Notes on a Designed Minibinder for an MSMEG_0570 Family Protein

The target is an MSMEG_0570 family nitrogen starvation response protein from Gammaproteobacteria, and the sequence used here may be only one domain of it. Structures and outcomes alike are computed, not measured: each reported effect rests on how a structure prediction model judges the interface.

Target sequence: MPALNFKVRWPDGSIDVCYSPSTVLHEYLKETQCYSVSEFLTRARSALNEASARVERKYGYQCSSAMDQLGRINMKAAKFNQDDDGRVEIISITP

The site on the target combines several kinds of surface. One helix offers V55, K58 and Y59, and a second offers S64, S65 and D68. Between them runs a loop with Y61, Q62 and C63. Y19 sits on a strand, and the chain's opening residues M1, P2 and A3 lie in a loop, as does P21. The site is thus rich in aromatic and small apolar surface, with hydroxyls at the serines and tyrosines, a positive charge at K58 and a negative one at D68.

The binder is a minibinder of 65 residues, with two helices that meet the target and a loop between them.

Starting binder sequence: SFENMSRADQISYLRELIEEADHFIRRDREASRGSPMYEQYQMDIRAFRRAKRRLERLLRRVENQ

Predicted structure:
């Protein structure tokens, strides 16, 4: 159950490399897929919350890295209109 | 369940968990540098270290069966 990085391109063209401590990310985001900012947020929140839950079940402690990543995503997304104006592209998902 | 695995599979599984815990410790150490979440990361690191020690003890017992 290896950790993953997911590289995303935001509507302004900027690129972030994001972290997930669980492969469960694949159940929520697809490589090469584009999402509205709001849909990306919904999927990323679900994926990182589930990733944290899986780490907690195995080791007994909530995963701060997942929550830190979600916070960073929320802060970045707040810079964009969350209706349908912009797209977030999932460039790659790698171990 | 773990008790139903072969001895070889038990050893392999425990080694995977120990390696994963080491990964999380290393990553959390790096991520904590200069972070406002430093204390949260340190709590995680301590928890992973405790889990790793427990797993290492179990691995030694299984290896010595």
């Amino acid at each position: 159950m290896p950790a993953l990085n997911f590289k995303v391109r935001w509507p302004d063209g900027s690129i972030d490399v994001c972290y997930s401590p669980s492969t469960v990310l694949h159940e929520y985001l697809k490589e090469t897929q584009c999402y509205s900012v709001s849909e990306f947020l919904t999927r990323a929140r679900s994926a990182l919350n589930e990733a944290s839950a899986r780490v907690e079940r195995k080791y007994g402690y909530q995963c701060s890295s997942a929550m830190d990543q979600l916070g960073r995503i929320n802060m970045k997304a707040a810079k964009f209109n969350q209706d349908d104006d912009g797209r977030v592209e999932i460039i790659s998902i790698t171990p | 369940s773990f008790e139903n695995m072969s001895r070889a599979d038990q050893i392999s599984y425990l080694r995977e968990l120990i390696e994963e815990a080491d990964h999380f410790i290393r990553r959390d150490r790096e991520a904590s540098r200069g972070s406002p979440m430093y204390e949260q990361y340190q709590m995680d690191i301590r928890a992973f270290r405790r889990a790793k020690r427990r797993l290492e003890r179990l691995l030694r017992r299984v290896e010595n069966q």

In the starting model, helix 1 brings L17, E20, H23, F24 and R27 to the target. L17 hydrogen-bonds to Y59 through its backbone, and F24 packs against P21, V55 and Y59. The loop contributes M37, which packs on D68. Helix 2 brings Q40, Y41, M43, D44, A47 and F48, which cover the target from D68 and the serines across to Y61, Y59 and V55. Each candidate below is compared with the parent, the best design so far.

1. The first candidate carries two replacements in helix 1 of the starting design, Y13F and D28M. In the parent, Y13 has no steady contact with the target, and D28 only grazes the target's S65. Probably, the pair leaves the binder binding the target much less tightly, so the starting design remains the parent. The model finds no placement it can trust, so there are no new contacts to read. The old contacts are too slight to explain so large a loss, and the two replacements cannot be told apart.

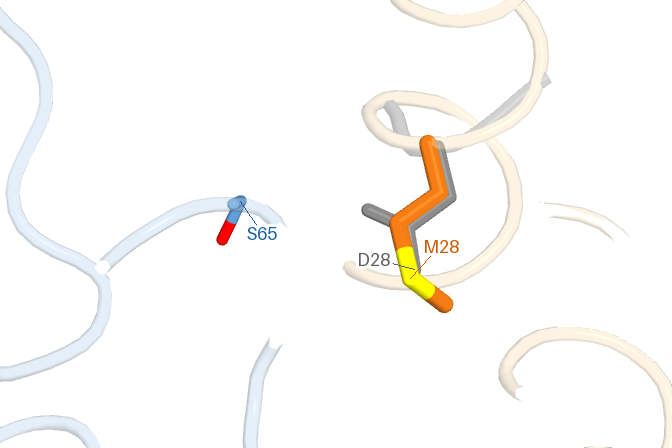
D28M with the target's S65, the variant laid onto the earlier design's pose; the old side chain is gray, the new one orange and the target's residues blue. Only one of the repeated predictions is pictured each time, with dashes for its possible hydrogen bonds; the text counts only contacts that most of the models share.

2. The next candidate makes one replacement in helix 1, A21K. The parent's A21 is a small side chain that lightly brushes the target's Y59. A21K, when placed in the parent, is predicted to shift binding strongly and unfavorably, and it is not carried forward. Again no dependable placement emerges. A likely reason is size and charge: lysine is long and positive where alanine is small and neutral, and the target's own K58 is close to Y59.

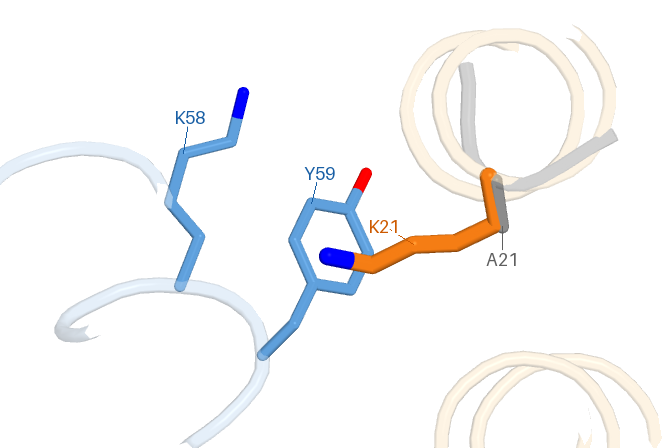
A21K with the target's K58 and Y59, the variant laid onto the earlier design's pose.

3. This candidate turns to helix 2 with A51V. The parent's A51 makes only light contact with the target's Y59. The A51V variant is predicted to lose affinity for the target, and the parent stays as it was. V51 does gain contact, packing on both Y59 and Y61. Elsewhere, however, the backbone hydrogen bond from L17 to Y59 disappears, and D44 no longer packs on Y61. The added bulk probably costs more in its surroundings than it earns.

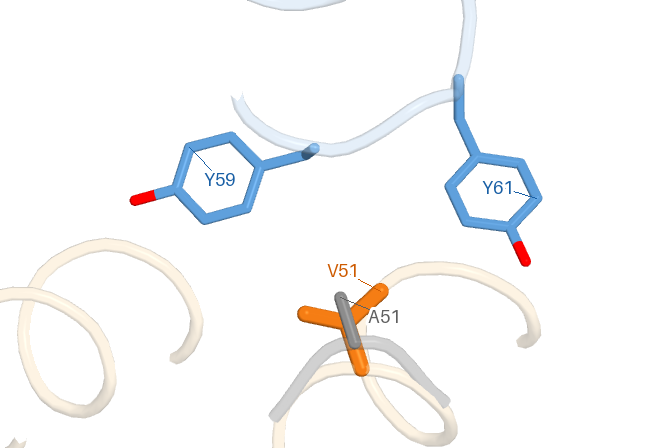
A51V with the target's Y59 and Y61.

4. Here the replacement is R27H, in helix 1. The parent's R27 lies against the target's Y19, using a long, charged side chain to cover an aromatic one. The R27H variant's grip on the target is predicted to be tighter than before, and this design becomes the new parent. H27 still packs on Y19, so the list of contacts hardly changes. One plausible reason is that a compact aromatic ring suits a tyrosine better than a flexible charged chain does.

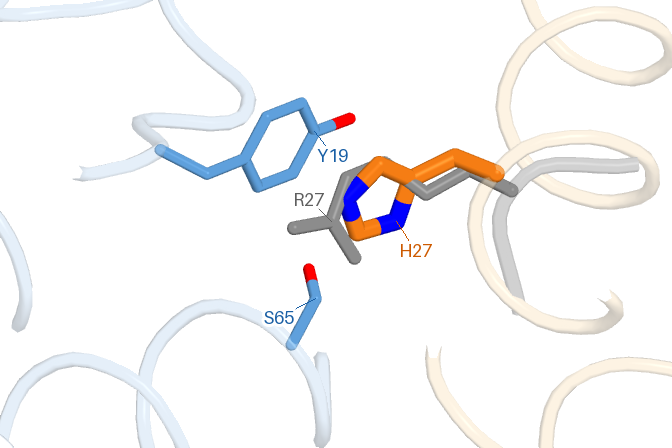
R27H with the target's Y19 and S65.

5. The same position is tried again with H27Y. In the new parent, H27 packs on the target's Y19. Against the target, the H27Y variant is predicted to perform about on par with the parent, which is kept. Y27 holds the contact with Y19 and adds one with S65. The extra contact brings no clear gain, though the result fits the idea that an aromatic side chain is welcome beside Y19.

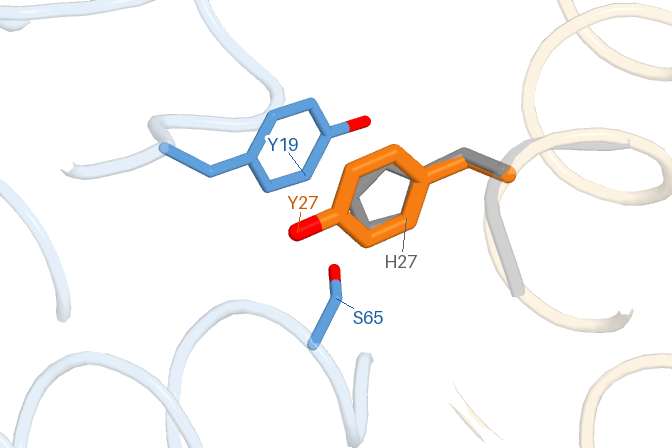
H27Y with the target's Y19 and S65.

6. This candidate changes the loop between the helices, with M37R. The parent's M37 packs on the target's S64 and D68. With M37R, the association of this binder with the target seems, in the prediction, to deteriorate badly, and the replacement is dropped. R37 forms a salt bridge with D68, just as opposite charges would suggest. But the contact with S64 is gone, and Y41 also stops packing on S64. The new charge pair apparently does not repay the lost packing.

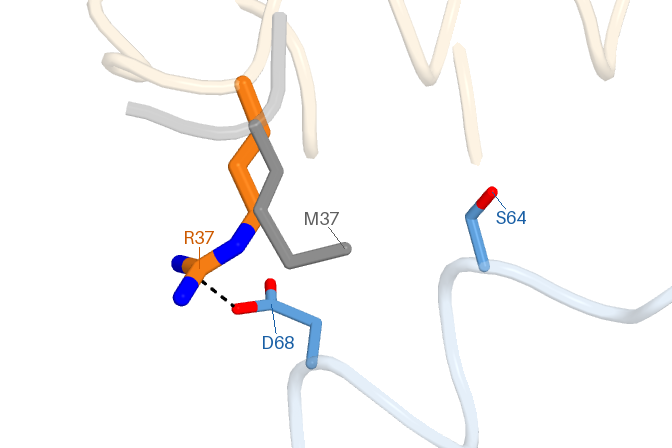
M37R with the target's S64 and D68.

7. Two replacements come together here, H23F in helix 1 and F48R in helix 2. The parent's H23 packs on the target's A3 and hydrogen-bonds to Y19, while F48 packs on V55 and Y59. Probably, the pair leaves the binder binding the target much less tightly, and the parent is unchanged. F23 packs on M1, P2 and A3 but loses the hydrogen bond, and R48 moves its contacts to Y61. L17 loses its backbone hydrogen bond to Y59, E20 its packing there, and F24 its packing on V55. Putting a charge in place of an apolar ring at 48 may well hurt, but the pair does not show how the loss divides.

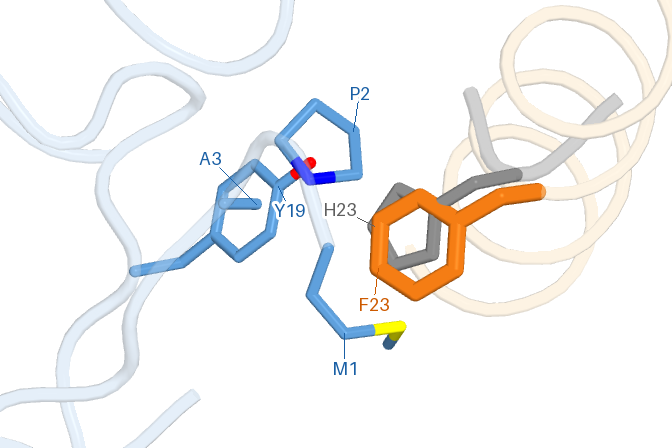
H23F with the target's M1, P2, A3 and Y19.

8. This candidate alters two positions of helix 2, with A51F and R54L. In the parent both residues touch the target's Y59 only lightly. The pair, when placed in the parent, is predicted to shift binding unfavorably, and neither replacement is kept. F51 packs on Y59, while L54 has no steady contact. As in the candidate with H23F and F48R, the contacts of L17 and E20 with Y59 and of F24 with V55 are lost, although S35 gains a hydrogen bond to D68. Bulk at 51 is again a plausible cause, but R54L may share in the loss.

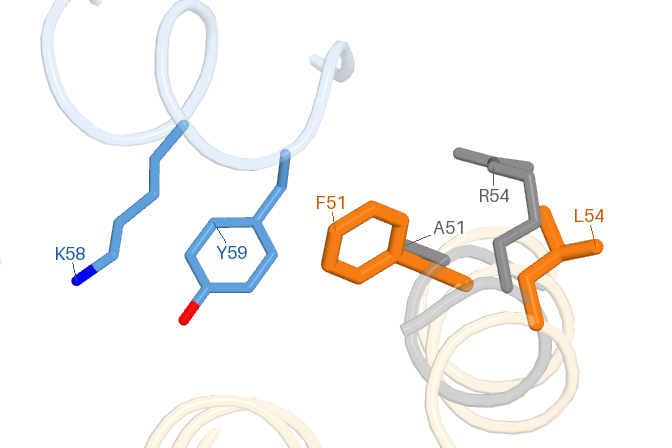
A51F and R54L with the target's K58 and Y59.

9. The single replacement here is D44M, in helix 2. The parent's D44 hydrogen-bonds to the target's S64, both to its side chain and to its backbone, and packs on it as well. The D44M variant is predicted to lose a great deal of affinity for the target, and the parent stands. M44 packs on Y61 and S64, so apolar contact actually grows. What methionine cannot replace is the pair of hydrogen bonds, and their loss is the likely reason.

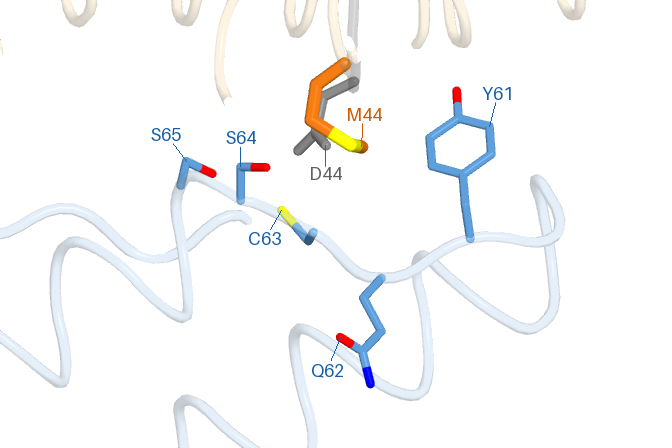
D44M with the target's Y61, Q62, C63, S64 and S65.

10. H27Y returns, now joined by E56Q in helix 2. The parent's H27 packs on the target's Y19, and E56 has no steady contact with the target. The variant's grip on the target is predicted to be about as tight as before, and the parent is retained. Y27 again packs on Y19 and S65, and Q56 stays clear of the target. Removing a charge at a position that makes no contact seems to matter little, which agrees with the earlier result for H27Y alone.

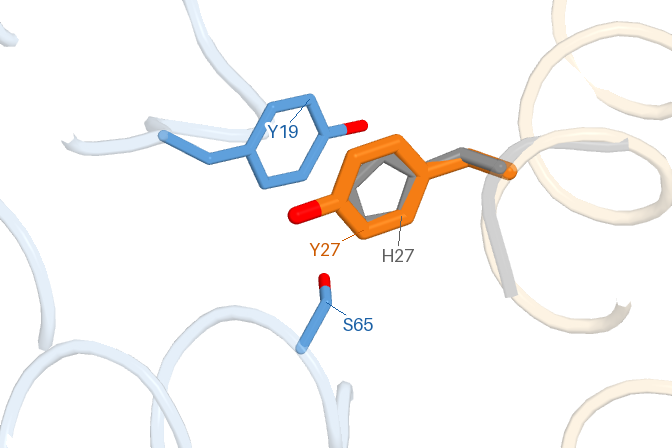
H27Y with the target's Y19 and S65.

11. Two neighbors in helix 1 change here, H27R and D28E. The first puts back the starting design's arginine where H27 packs on the target's Y19. The second keeps the negative charge of D28, which grazes S65, on a longer side chain. Against the target, this variant is predicted to perform far worse than the parent, which stays in place. The model settles on no trustworthy placement. Arginine alone was tolerated in the starting design, so the size of this loss may involve D28E or the combination; the contacts cannot say.

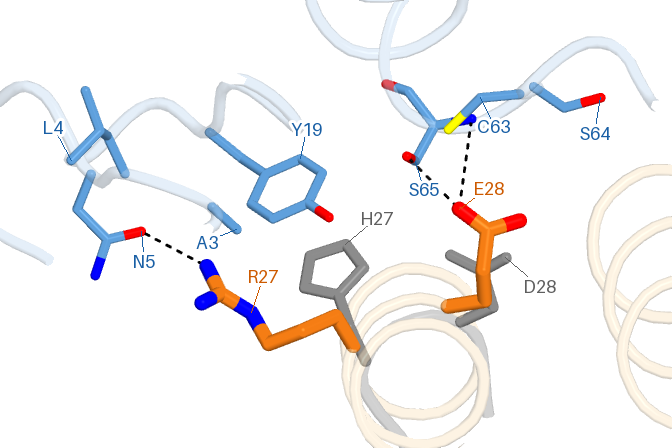
H27R and D28E with the target's A3, L4, N5, Y19, C63, S64 and S65.

12. This candidate places two tryptophans in helix 1, H23W and H27W. The parent's H23 packs on the target's A3 and hydrogen-bonds to Y19, and H27 packs on Y19. With both in place, the association of this binder with the target seems, in the prediction, to deteriorate badly, and the parent is kept. W23 packs on M1, P2 and A3, and W27 on A3, N5 and Y19, but the whole pose shifts. F24 loses V55 and Y59, and M37 loses S64. Two such large side chains probably push the helix out of its place, though neither was tried alone.

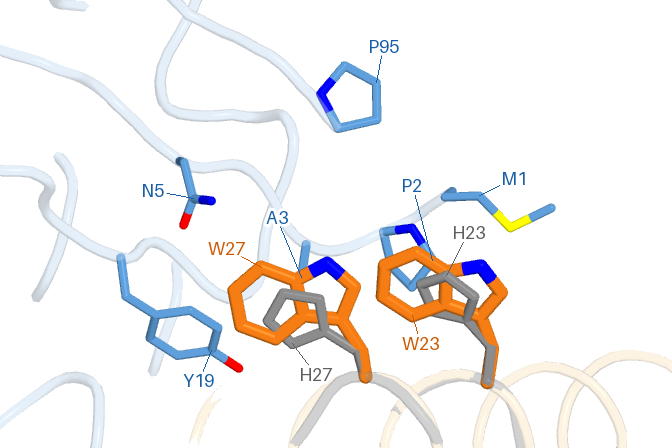
H27W and H23W with the target's M1, P2, A3, N5, Y19 and P95, the old binder laid onto the new pose.

13. The replacements here are A31V, toward the end of helix 1, and S35E, in the loop. The parent's A31 brushes the target's R72, and S35 lightly touches D68 and R72. Probably, the pair leaves the binder binding the target much less tightly, and it goes no further. E35 forms a salt bridge with R72, while V31 has no steady contact and M37 no longer packs on S64. One possible cost is that E35 also brings a negative charge near D68, but the two replacements remain unseparated.

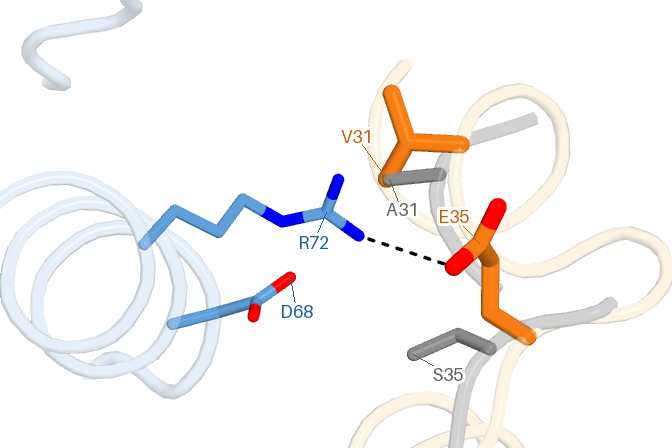
S35E and A31V with the target's D68 and R72.

14. This candidate joins E20G in helix 1 with L55F in helix 2. The parent's E20 forms a salt bridge with the target's K58 and both hydrogen-bonds to and packs on Y59. L55 touches Y59 only lightly. The pair, when placed in the parent, is predicted to shift binding favorably, and the design carrying both becomes the parent. G20 merely brushes P2 and Y59, while F55 packs on Y59. In addition, L17 now packs on K58, and H23 reaches M1 and P2. The larger aromatic at 55 may repay what E20 gave up, but the gain belongs to the pair.

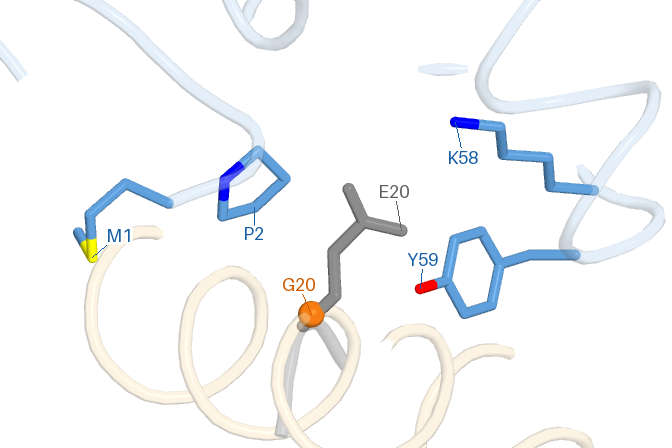
E20G with the target's M1, P2, K58 and Y59.

15. Position 20 is revisited with G20K. In the new parent, G20 only brushes the target's P2 and Y59. The G20K variant is predicted to lose a great deal of affinity for the target, and the glycine stays. K20 packs on D68 and forms a salt bridge with it, but in a different pose from the parent's. Lysine would bring a positive charge close to K58 in the old pose, which may be why that pose is abandoned.

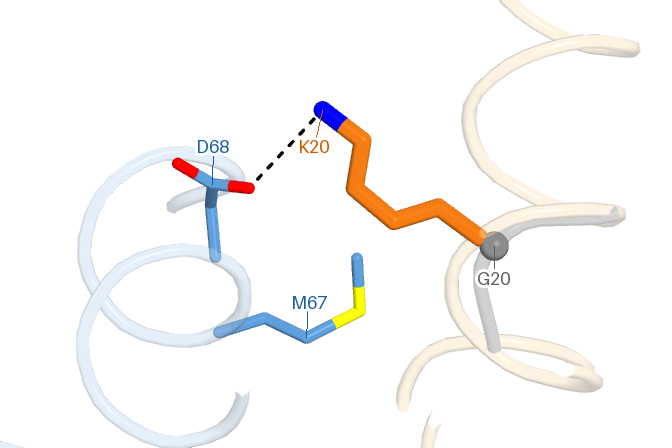
G20K with the target's M67 and D68, the old binder laid onto the new pose.

16. The replacement here is F24H, in the middle of helix 1's contact face. The parent's F24 packs on the target's P2, P21, V55 and Y59. The F24H variant's grip on the target is predicted to be about as tight as before, and F24 remains in the parent. H24 keeps P2, P21 and Y59 but loses V55, while A21 now packs on Y59. Histidine is smaller and more polar but still aromatic, which may be enough to hold most of this patch.

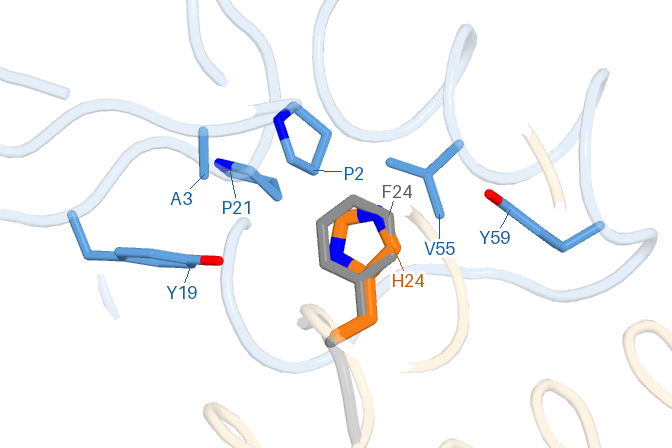
F24H with the target's P2, A3, Y19, P21, V55 and Y59.

17. Two apolar residues of helix 2 are changed together, M43V and F48L. The parent's M43 packs on the target's Y61, and F48 packs on V55 and Y59. Against the target, this variant is predicted to perform about on par with the parent, which is kept. V43 is left with no steady contact, and L48 packs on Y59 and Y61. Leucine, still large and apolar, probably takes over the contact with Y61, although the pair could also hide small opposing effects.

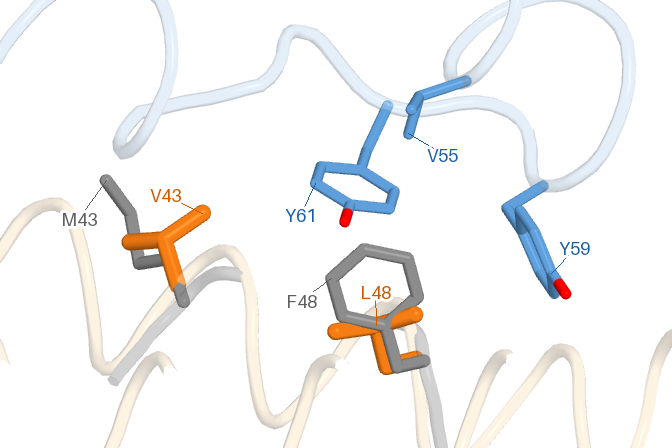
F48L and M43V with the target's V55, Y59 and Y61.

18. D28 is now changed alone, to tyrosine, in D28Y. The parent's D28 only grazes the target's S65. With D28Y, the association of this binder with the target seems, in the prediction, to deteriorate badly, and D28 stays. Y28 packs on Y19 and hydrogen-bonds to it, and D44 gains a hydrogen bond to Y61. Against these gains, Y41 loses its packing on D68. That single loss hardly explains so large an effect, and the contacts leave the cause open.

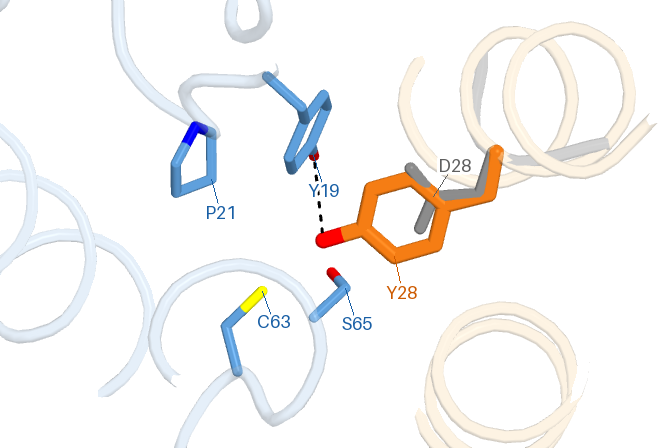
D28Y with the target's Y19, P21, C63 and S65, the old binder laid onto the new pose.

19. Position 51 is tried once more, with A51H. In the present parent, A51 packs on the target's Y59. The variant probably binds the target less tightly, by prediction, and the alanine is retained. H51 packs on Y59 and its side chain hydrogen-bonds to the backbone there, yet H23 loses its contact with M1. As with valine, a larger side chain gains local contact without an overall benefit, so small size seems to be what counts here.

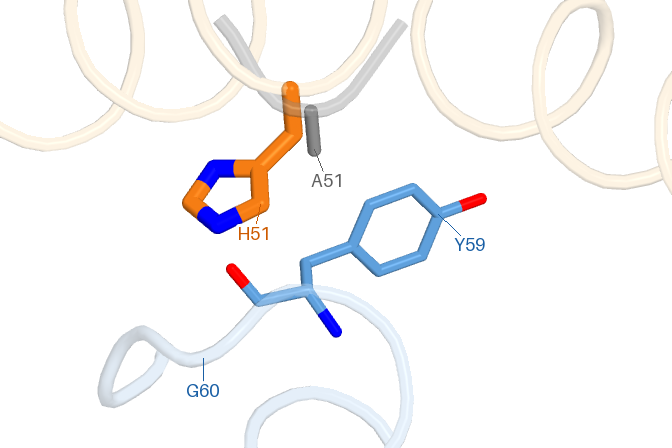
A51H with the target's Y59 and G60.

The overall best is the fourteenth candidate: the starting design with R27H, E20G and L55F. It is predicted to bind far better than the starting design, and its modelled interface is a confident one.

Final binder sequence: SFENMSRADQISYLRELIEGADHFIRHDREASRGSPMYEQYQMDIRAFRRAKRRFERLLRRVENQ

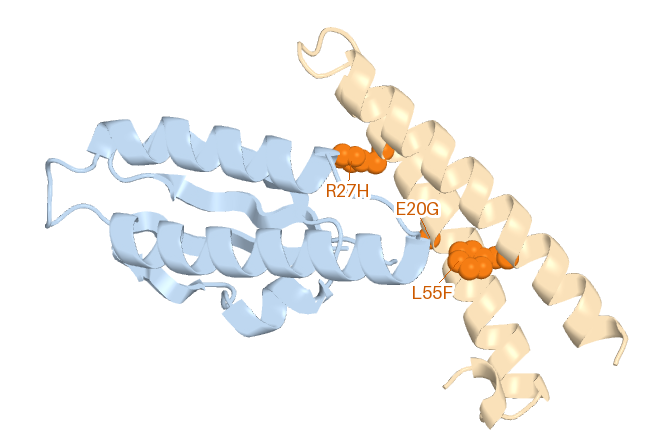
The whole final complex, with the target in pale blue, the binder in pale orange and the side chains that differ from the start shown as orange spheres.

What does this target want from a binder? The predictions favor apolar and aromatic cover for the patch around P2, P21, V55 and Y59. F24 and F48 supply it in the final design, with F55 alongside on Y59. Histidine is tolerated at 24, and leucine appears tolerable at 48, where it was tried only alongside M43V. Arginine at 48 belonged to a pair that fared badly.

Beside the target's Y19, an aromatic of moderate size is favored at 27: histidine improves on arginine, and tyrosine does about as well as histidine. Tryptophan was tried there only together with H23W, with a poor result. H23 itself, which packs on M1, P2 and A3 and hydrogen-bonds to Y19, is best left alone, though both of its replacements came in pairs.

At S64, the binder needs a side chain that can hydrogen-bond. D44 provides it, and methionine, despite its packing, does not make up for the loss. Next to it, M37 is favored as an apolar residue across S64 and D68.

Some positions need restraint. Alanine is favored at 51 over every larger residue tried, and at 21 over lysine. Glycine at 20 is favored over lysine, but its advantage over the original glutamate was seen only together with L55F. D28 makes little contact, yet every candidate that changed it fared much worse, and only D28Y shows this for the position alone.

The broadest caution concerns new contacts. Salt bridges to D68 or R72 appeared in candidates predicted to be much worse, as did new packing and hydrogen bonds. The predictions favor replacements that keep the existing pose and its neighboring contacts over those that gain one attractive interaction at their expense.